The surface that the binder covered on this target, an archaeal SprT-like domain-containing protein, was almost entirely helical, with a single loop glycine among a mix of hydrophobic, polar and charged residues. The binder was a 112-residue nanobody, numbered here sequentially along its chain rather than by an antibody scheme. Every structure and every verdict on binding below came from computation, not from experiment.

Target sequence: MRDNNWLESTFETIYEKLIPEIERENEITIRFGKFWKNKFGQISLQKDGSSQILINSFFRNKEIPEYIIHTTIAHELIHYMHGFQSPREQQFRYPHQGNIVNKELKKRGFGQLLELEKNWVRTIWWPTHKSLSSQRKSHMLFTD

Starting nanobody: EVQLVESGGGLVQAGGSLRLSCVASGITISNNVMAWYRQPPGNERDWVATILLDLLYYADSVKGRFTVSRDNAKNTLYLQMNSLEPEDTATYYCWDNENQIWGQGTLVTVSS

Predicted structure:
């Protein structure tokens, strides 16, 4: 199982490659969050002024490719850069208007990772989620 | 003046190995997103591998057989190709994402 220390190290690597020119105007934290079916991650501005990134806790399982976590972190960091859930000036009215996230990711060299993610989601994620959800429920019922 | 030059292509038997080199001049590639693509005869150019700082990504068809690497001192990108198959026959191209340039390509032919 991947842990939050691994996730924090991975976050720093992705930050350095994706948006190295962007100064952090607040604290940005990352950890594994909830078990989601339809969400890979989220970013939210906290009451203490920090921005928190949560990554789907199903992604702790090493069956999930690392590049899925990389693209998820990258996606949330583009929101941060655009001023969503961030102290930065908001650059757009809506976070996903006009394909602005994917356009920025492609410009920054993440285009092939987006294609890998798209293919994986289409063919692998849904069966994988079903399997992992069944294992989690079975574990809770029959083991301590 | 800015260019990428691939080398190391040639004829090899199935199961063999080759190492491709992509030497950059007029630019420094040490922190750039770099990639290898290949174009099989009569087909479209396909993505092979990407190096993004210390992160490595591979197409499913080459995973476990090919390794991308970079030597910053030589300003050179490499593609180590092992367990070659006839389906790997293609012209291989180096790509620098930051400068948006391709190399001229090097032909790899894998015979059965």
């Amino acid at each position: 199982m991947r842990d939050n220390n691994w996730l924090e190290s991975t976050f720093e690597t992705i930050y350095e490659k994706l948006i190295p020119e962007i100064e952090r105007e607040n604290e940005i934290t990352i950890r594994f969050g909830k078990f989601w079916k339809n969400k890979f991650g989220q970013i939210s501005l906290q009451k203490d002024g920090s921005s928190q990134i949560l990554i789907n806790s199903f992604f702790r399982n090493k069956e999930i490719p690392e590049y899925i976590i990389h693209t998820t972190i990258a996606h949330e960091l583009i929101h941060y850069m655009h001023g969503f859930q961030s102290p930065r000036e908001q650059q757009f009215r809506y976070p996903h208007q006009g394909n602005i996230v994917n356009k920025e990711l492609k410009k920054r060299g993440f285009g092939q990772l987006l294609e890998l993610e798209k293919n994986w989601v289409r063919t692998i994620w849904w069966p994988t989620h079903k399997s992992l959800s069944s294992q989690r429920k079975s574990h809770m019922l029959f083991t301590d | 003046e800015v260019q990428l030059v691939e080398s190391g292509g040639g004829l090899v038997q199935a199961g063999g190995s080759l190492r491709l080199s992509c030497v950059a001049s007029g630019i420094t590639i040490s922190n750039n997103v770099m990639a290898w693509y290949r174009q099989p005869p009569g087909n479209e150019r396909d993505w092979v591998a990407t190096i993004l700082l210390d992160l490595l990504y591979y197409a499913d068809s080459v995973k476990g057989r090919f390794t991308v690497s970079r030597d910053n001192a030589k300003n050179t990108l490499y593609l180590q190709m092992n367990s070659l198959e006839p389906e790997d026959t293609a012209t291989y191209y180096c790509w620098d994402n930051e400068n948006q340039i391709w190399g001229q390509g090097t032909l790899v032919t894998v015979s059965s």

The first mutant had lysine in place of Leu52 and glutamine in place of Tyr57, both in the binder's CDR2. The starting design had no reliable pose on the target, so neither original residue had known partners. The mutant was predicted to be a weaker hit than the start. It also failed to settle on the target, leaving no contacts to explain the difference, and both substitutions were dropped.

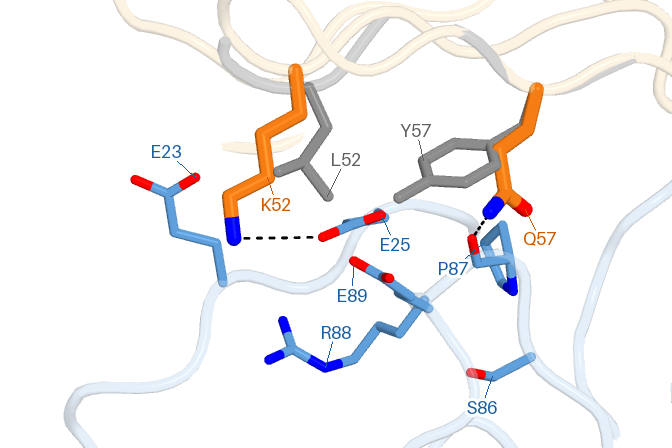
Lysine in place of Leu52 and glutamine in place of Tyr57 near target Glu23, Glu25 and Ser86 to Glu89, with the old binder overlaid on the new pose, old side chains in gray, new ones in orange and target residues in blue. In every panel, a dashed line is a polar contact in that particular model; the description keeps to bonds found in a majority of the models.

Next came aspartate in place of Asn97, a CDR3 residue likewise without assignable contacts. Incorporating it was predicted to boost affinity greatly. The nanobody now took a defined pose, with Asp97 resting against the target's Gln112 and hydrogen bonding to its backbone. A carboxylate is a good acceptor for an exposed backbone NH, which may have helped fix the pose. This became the best design so far.

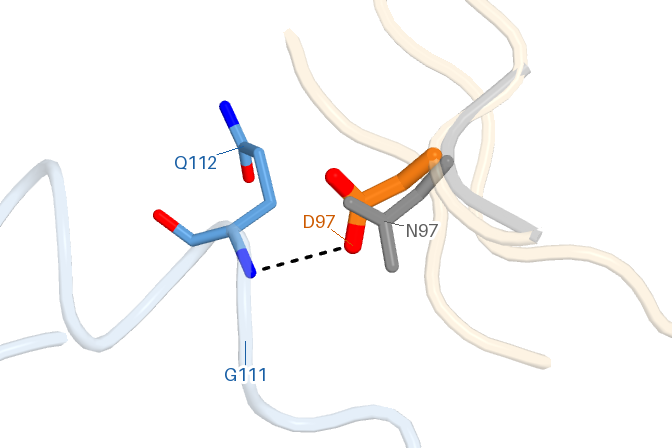
Aspartate in place of Asn97 beside target Gly111 and Gln112, with the old binder overlaid on the new pose.

Tryptophan was then put in place of Leu53, a CDR2 residue that leaned on the target's Lys17. Introducing it raised the predicted affinity. Trp53 kept that contact and also reached the target's Leu18 and Phe110, although the binder's Leu55 lost its packing against Thr13 and Lys17. The broad indole probably bridged hydrophobic surface that leucine was too small to span. It was carried forward alongside Asp97.

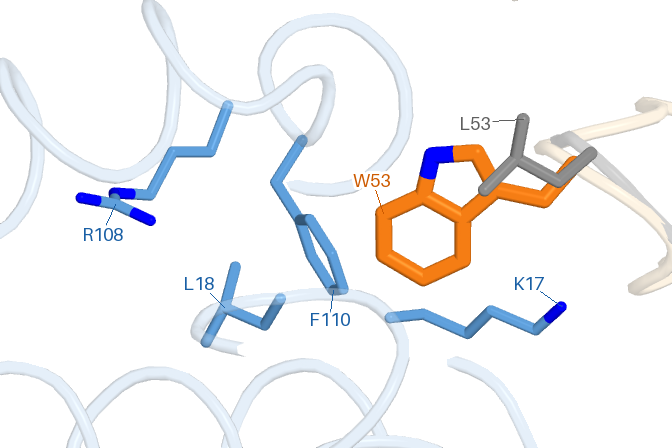
Tryptophan in place of Leu53, with target Lys17, Leu18, Arg108 and Phe110.

Another mutant had asparagine in place of Thr50, which lay against the target's Gln112 and hydrogen bonded to it from CDR2. This was a far weaker predicted hit than the best design so far, and it had no dependable pose. Asparagine can also form hydrogen bonds, so polarity alone seemed insufficient. The site probably needed threonine's compact branched shape and the exact position of its hydroxyl, and Thr50 stayed.

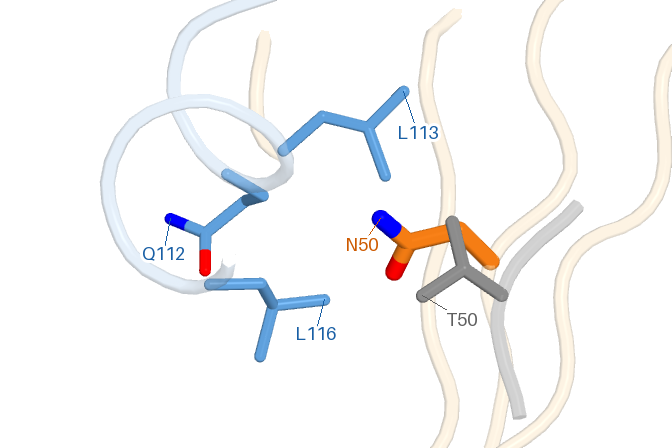
Asparagine in place of Thr50, with target Gln112, Leu113 and Leu116.

In CDR1, arginine was tried in place of Ser30, which had no lasting contact with the target. Incorporating it left the computed affinity about the same. Arg30 found no partner either, presumably because this position lay too far from the interface for added length or charge to matter. Serine was retained.

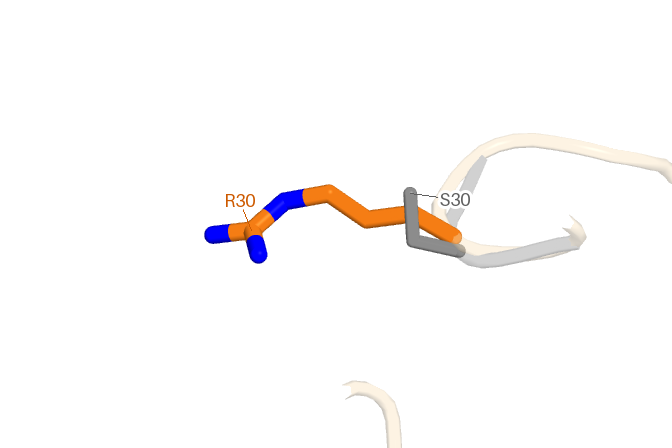
Arginine in place of Ser30, with no target residue near enough to be drawn.

Isoleucine in place of Thr50 was then paired with glutamine in place of Leu52. The threonine had bonded to the target's Gln112, while the leucine had nestled against Phe110 and Leu113. Introducing the pair sharply lowered the predicted affinity, and the model could no longer place the binder with confidence. Isoleucine kept the branching but removed the hydroxyl, and glutamine brought a polar amide to a hydrophobic patch. Either could have been responsible, and neither was kept.

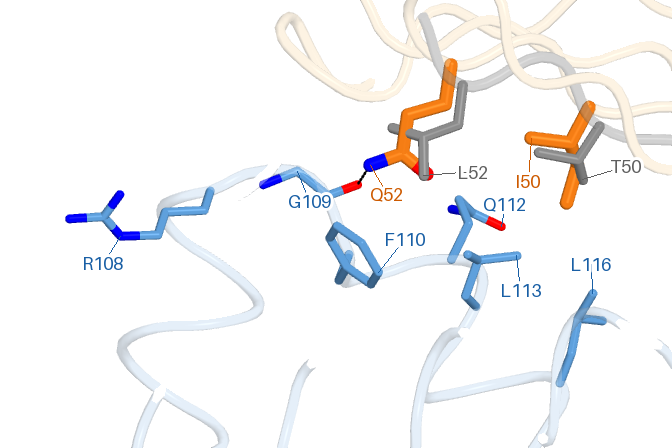
Isoleucine in place of Thr50 and glutamine in place of Leu52, with target Arg108 to Phe110, Gln112, Leu113 and Leu116.

The following mutant had only methionine in place of Leu52, again changing the side chain that met the target's Phe110 and Leu113. In the prediction it was a comparable hit to the best design so far. Met52 touched the same residues, suggesting that a flexible nonpolar chain of similar volume could fill the space about as well. With nothing gained, leucine remained.

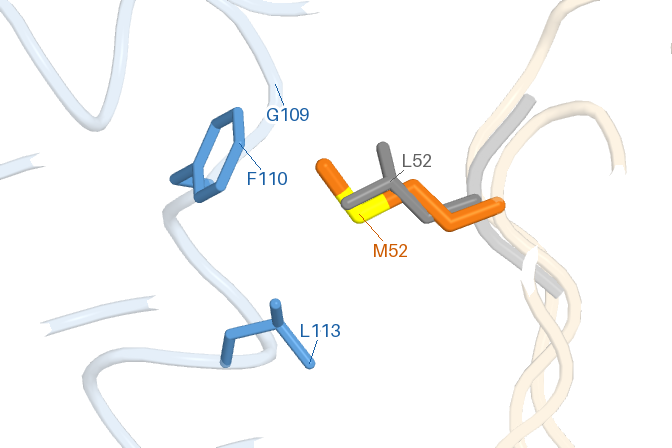
Methionine in place of Leu52, with target Gly109, Phe110 and Leu113.

Histidine in place of Asn32 in CDR1 came together with glutamine in place of Glu98 in CDR3. Asn32 had no regular partner, and Glu98 only grazed the target's Gly109. Incorporating both was not expected to alter affinity appreciably. Neither new residue held a contact, so both positions were probably peripheral, and the pair was set aside.

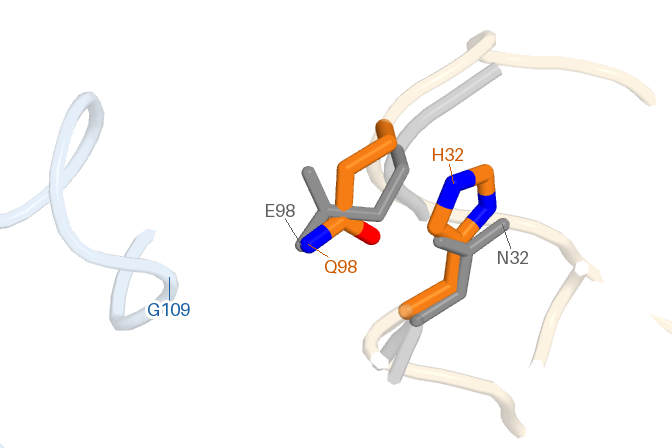
Histidine in place of Asn32 and glutamine in place of Glu98, with target Gly109.

Arginine was next put in place of Leu52, at its contact with the target's Phe110 and Leu113. Introducing it lowered the modelled affinity by a large margin, and the defined pose disappeared. A long, charged side chain was likely costly to bury on this hydrophobic patch, and the target's nearby Arg108 may have repelled it. The substitution was discarded.

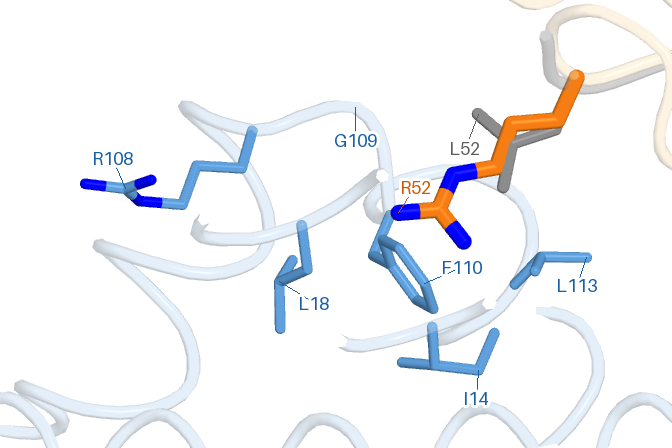
Arginine in place of Leu52, overlaid on the earlier pose, with target Ile14, Leu18, Arg108, Phe110 and Leu113.

Further along CDR2, aspartate was tried in place of Leu55, which only brushed the target's Thr13, Ile14 and His70. The mutant was predicted to be a much weaker hit than the best design so far, and no trustworthy pose emerged. Light as the leucine's contacts were, the position apparently faced a surface where a carboxylate would lose water without adequate compensation. Aspartate was not adopted.

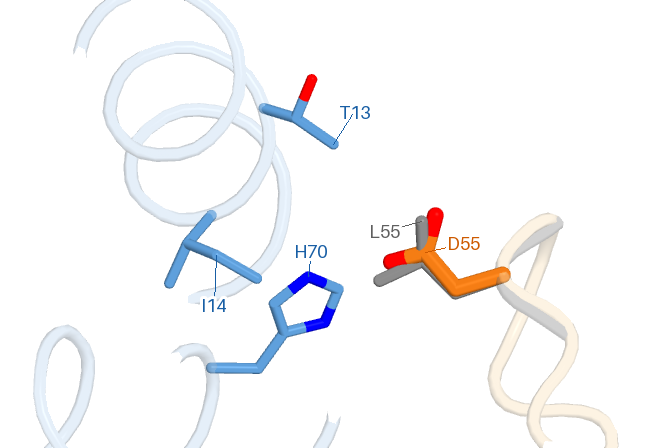
Aspartate in place of Leu55, overlaid on the earlier pose, with target Thr13, Ile14 and His70.

The next mutant combined threonine in place of Val33 in CDR1 with phenylalanine in place of Leu55. The valine had rested on the target's Gly109, and the leucine had skimmed Thr13, Ile14 and His70. Incorporating the two was predicted to boost affinity. Thr33 hydrogen bonded to the backbone of Gly109, and Phe55 sat firmly against the residues that leucine had scarcely reached. Elsewhere, the binder's Trp53 gained Ile14, and Asp97 added packing and a backbone hydrogen bond with Gly111, while Asp54 lost a salt bridge to the target's Lys17.

Threonine offered a hydroxyl in much the same shape as valine, and the larger phenyl ring plausibly filled a gap. The credit could not be divided between them, and both joined the best design so far.

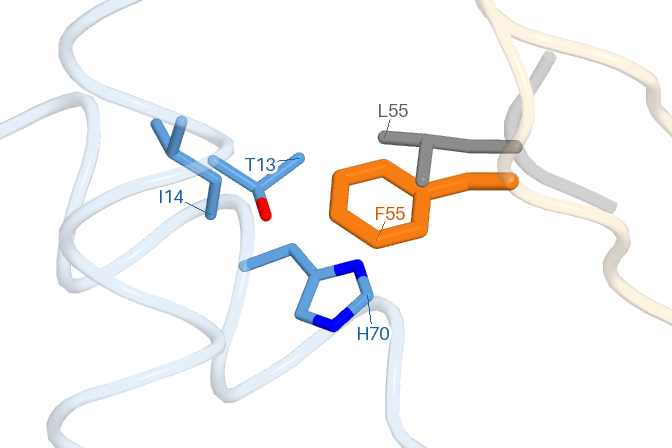
Phenylalanine in place of Leu55, with target Thr13, Ile14 and His70.

Isoleucine in place of Met34 was then tested with asparagine in place of Asp97. Met34, in CDR1, had no persistent target contact, whereas Asp97 lay against Gly111 and Gln112 and bonded to the backbone of each. Introducing these substitutions kept the predicted affinity roughly level. Ile34 stayed out of the interface, and Asn97 preserved the packing and the bond to Gln112 but not the bond to Gly111. Given aspartate's large earlier effect, this suggested that the charge mattered less once other contacts supported the pose, though a contribution from Ile34 could not be excluded. Met34 and Asp97 were kept.

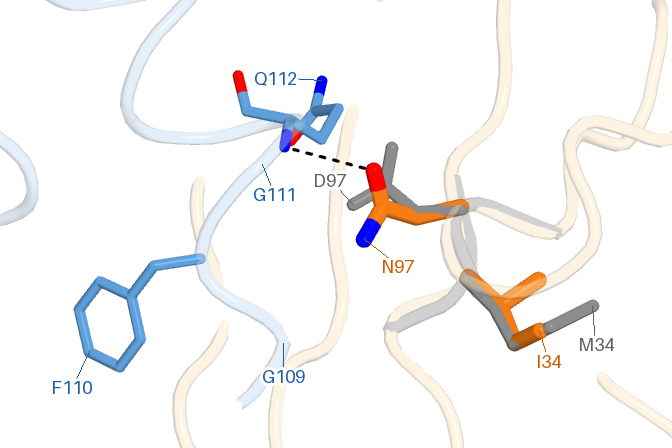
Isoleucine in place of Met34 and asparagine in place of Asp97, with target Gly109 to Gln112.

Asparagine was next put in place of Trp53, whose ring now spanned the target's Ile14, Lys17, Leu18 and Phe110. This mutant was a weaker predicted hit than the best design so far. Asn53 touched only Lys17. The binder's Asn31 gained a backbone hydrogen bond to Lys17, and Leu52 picked up Lys17 and Leu113, but these apparently did not make up for the lost hydrophobic cover. As with leucine earlier, the smaller side chain fell short, and tryptophan stayed.

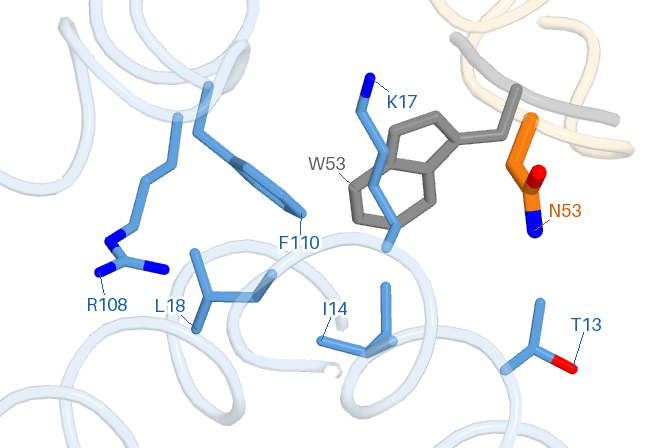
Asparagine in place of Trp53, with target Thr13, Ile14, Lys17, Leu18, Arg108 and Phe110.

Another CDR2 mutant had arginine in place of Tyr57, which lay among the target's Tyr67, His70 and Leu113 and hydrogen bonded to His70. Incorporating it was predicted to reduce affinity severely, and the binder's placement became uncertain. Tyrosine had supplied both a rigid aromatic face and a well-placed polar group. A flexible cation probably could not reproduce that combination, even with the target's Glu66 nearby, so Tyr57 was retained.

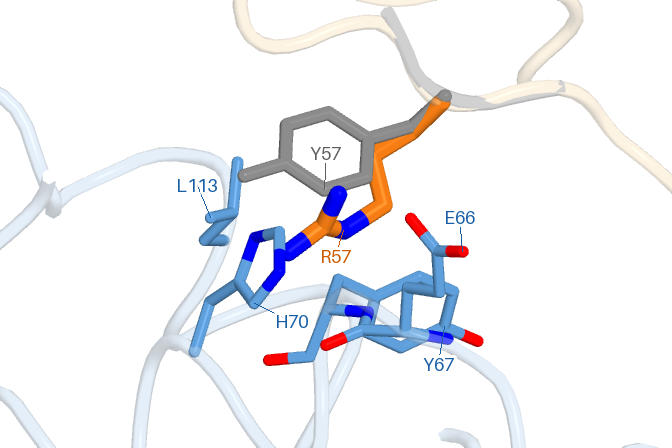
Arginine in place of Tyr57, overlaid on the earlier pose, with target Glu66, Tyr67, His70 and Leu113.

Phenylalanine was then tried in place of Leu52, which in this design rested on the target's Phe110. Introducing it lowered the computed affinity. Phe52 touched Leu113 as well as Phe110, but the neighbouring Trp53 lost its hold on the target's Ile14 and Leu18. The rigid ring may have crowded the loop and displaced the tryptophan, so that a local gain cost more next door. Leucine stayed.

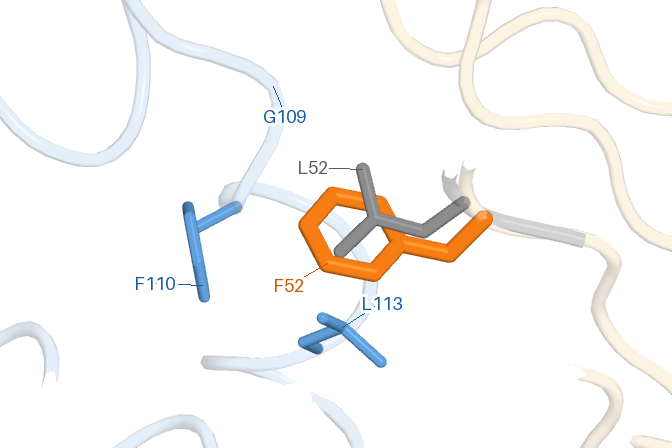
Phenylalanine in place of Leu52, with target Gly109, Phe110 and Leu113.

Tyrosine in place of Thr50 was combined with glycine in place of Phe55. Thr50 had held the target's Gln112, and Phe55 had covered Thr13, Ile14 and His70. The mutant was predicted to be a far weaker hit than the best design so far and had no credible pose. Tyrosine may have been too bulky for its site, while glycine removed a packing side chain and probably loosened the loop. Their effects could not be separated, and both were dropped.

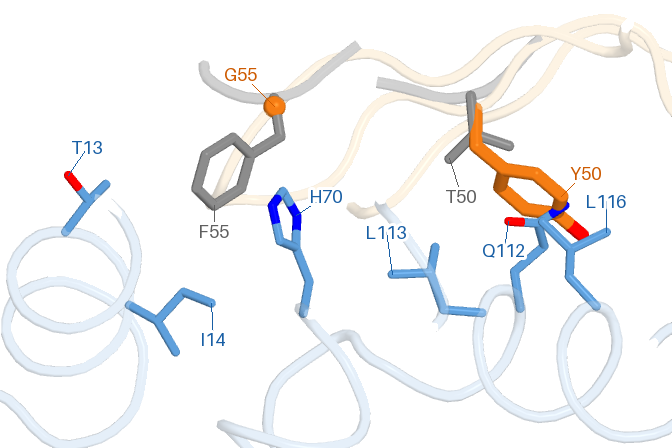
Tyrosine in place of Thr50 and glycine in place of Phe55, with target Thr13, Ile14, His70, Gln112, Leu113 and Leu116.

The best design overall had threonine in place of Val33, tryptophan in place of Leu53, phenylalanine in place of Leu55 and aspartate in place of Asn97. It had a confidently modelled interface and was predicted to bind far better than the start.

Final nanobody: EVQLVESGGGLVQAGGSLRLSCVASGITISNNTMAWYRQPPGNERDWVATILWDFLYYADSVKGRFTVSRDNAKNTLYLQMNSLEPEDTATYYCWDDENQIWGQGTLVTVSS

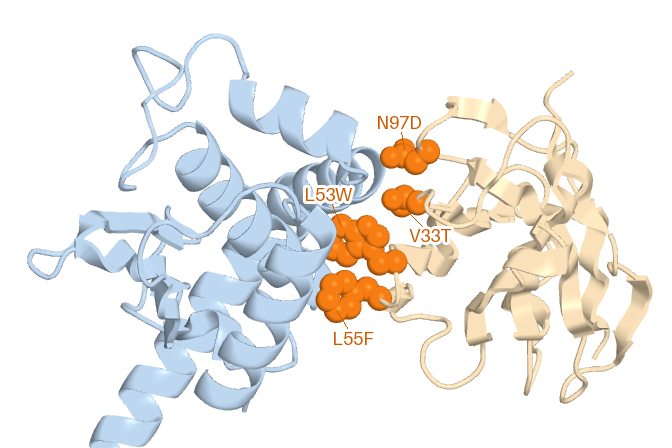
The whole final complex, with the target in pale blue, the binder in pale orange and the side chains that differ from the start as orange spheres.

The predictions favored a largely hydrophobic, aromatic CDR2. They preferred tryptophan at binder position 53 across the target's Ile14, Lys17, Leu18 and Phe110, and tyrosine at 57 against Tyr67, His70 and Leu113. Position 52 suited a medium-sized nonpolar residue, leucine or methionine, against Phe110. Phenylalanine at 55 covered Thr13, Ile14 and His70, though its benefit was seen only together with Thr33.

Along the target's Gly109 to Gln112, the predictions favored small polar side chains: threonine at 33 and aspartate at 97 for the backbone, and threonine at 50 for Gln112. Asparagine at 97 appeared tolerable once the rest was in place. Two framework residues that were never varied completed the interface, Tyr37 bonding to Gln112 and Trp47 lying against Tyr67 and Leu116.

Substitutions at binder positions 30, 32, 34 and 98 made little predicted difference. The predictions argued against arginine at 52 or 57, aspartate at 55, an aromatic ring at 52, a smaller residue at 53, and replacing Thr50.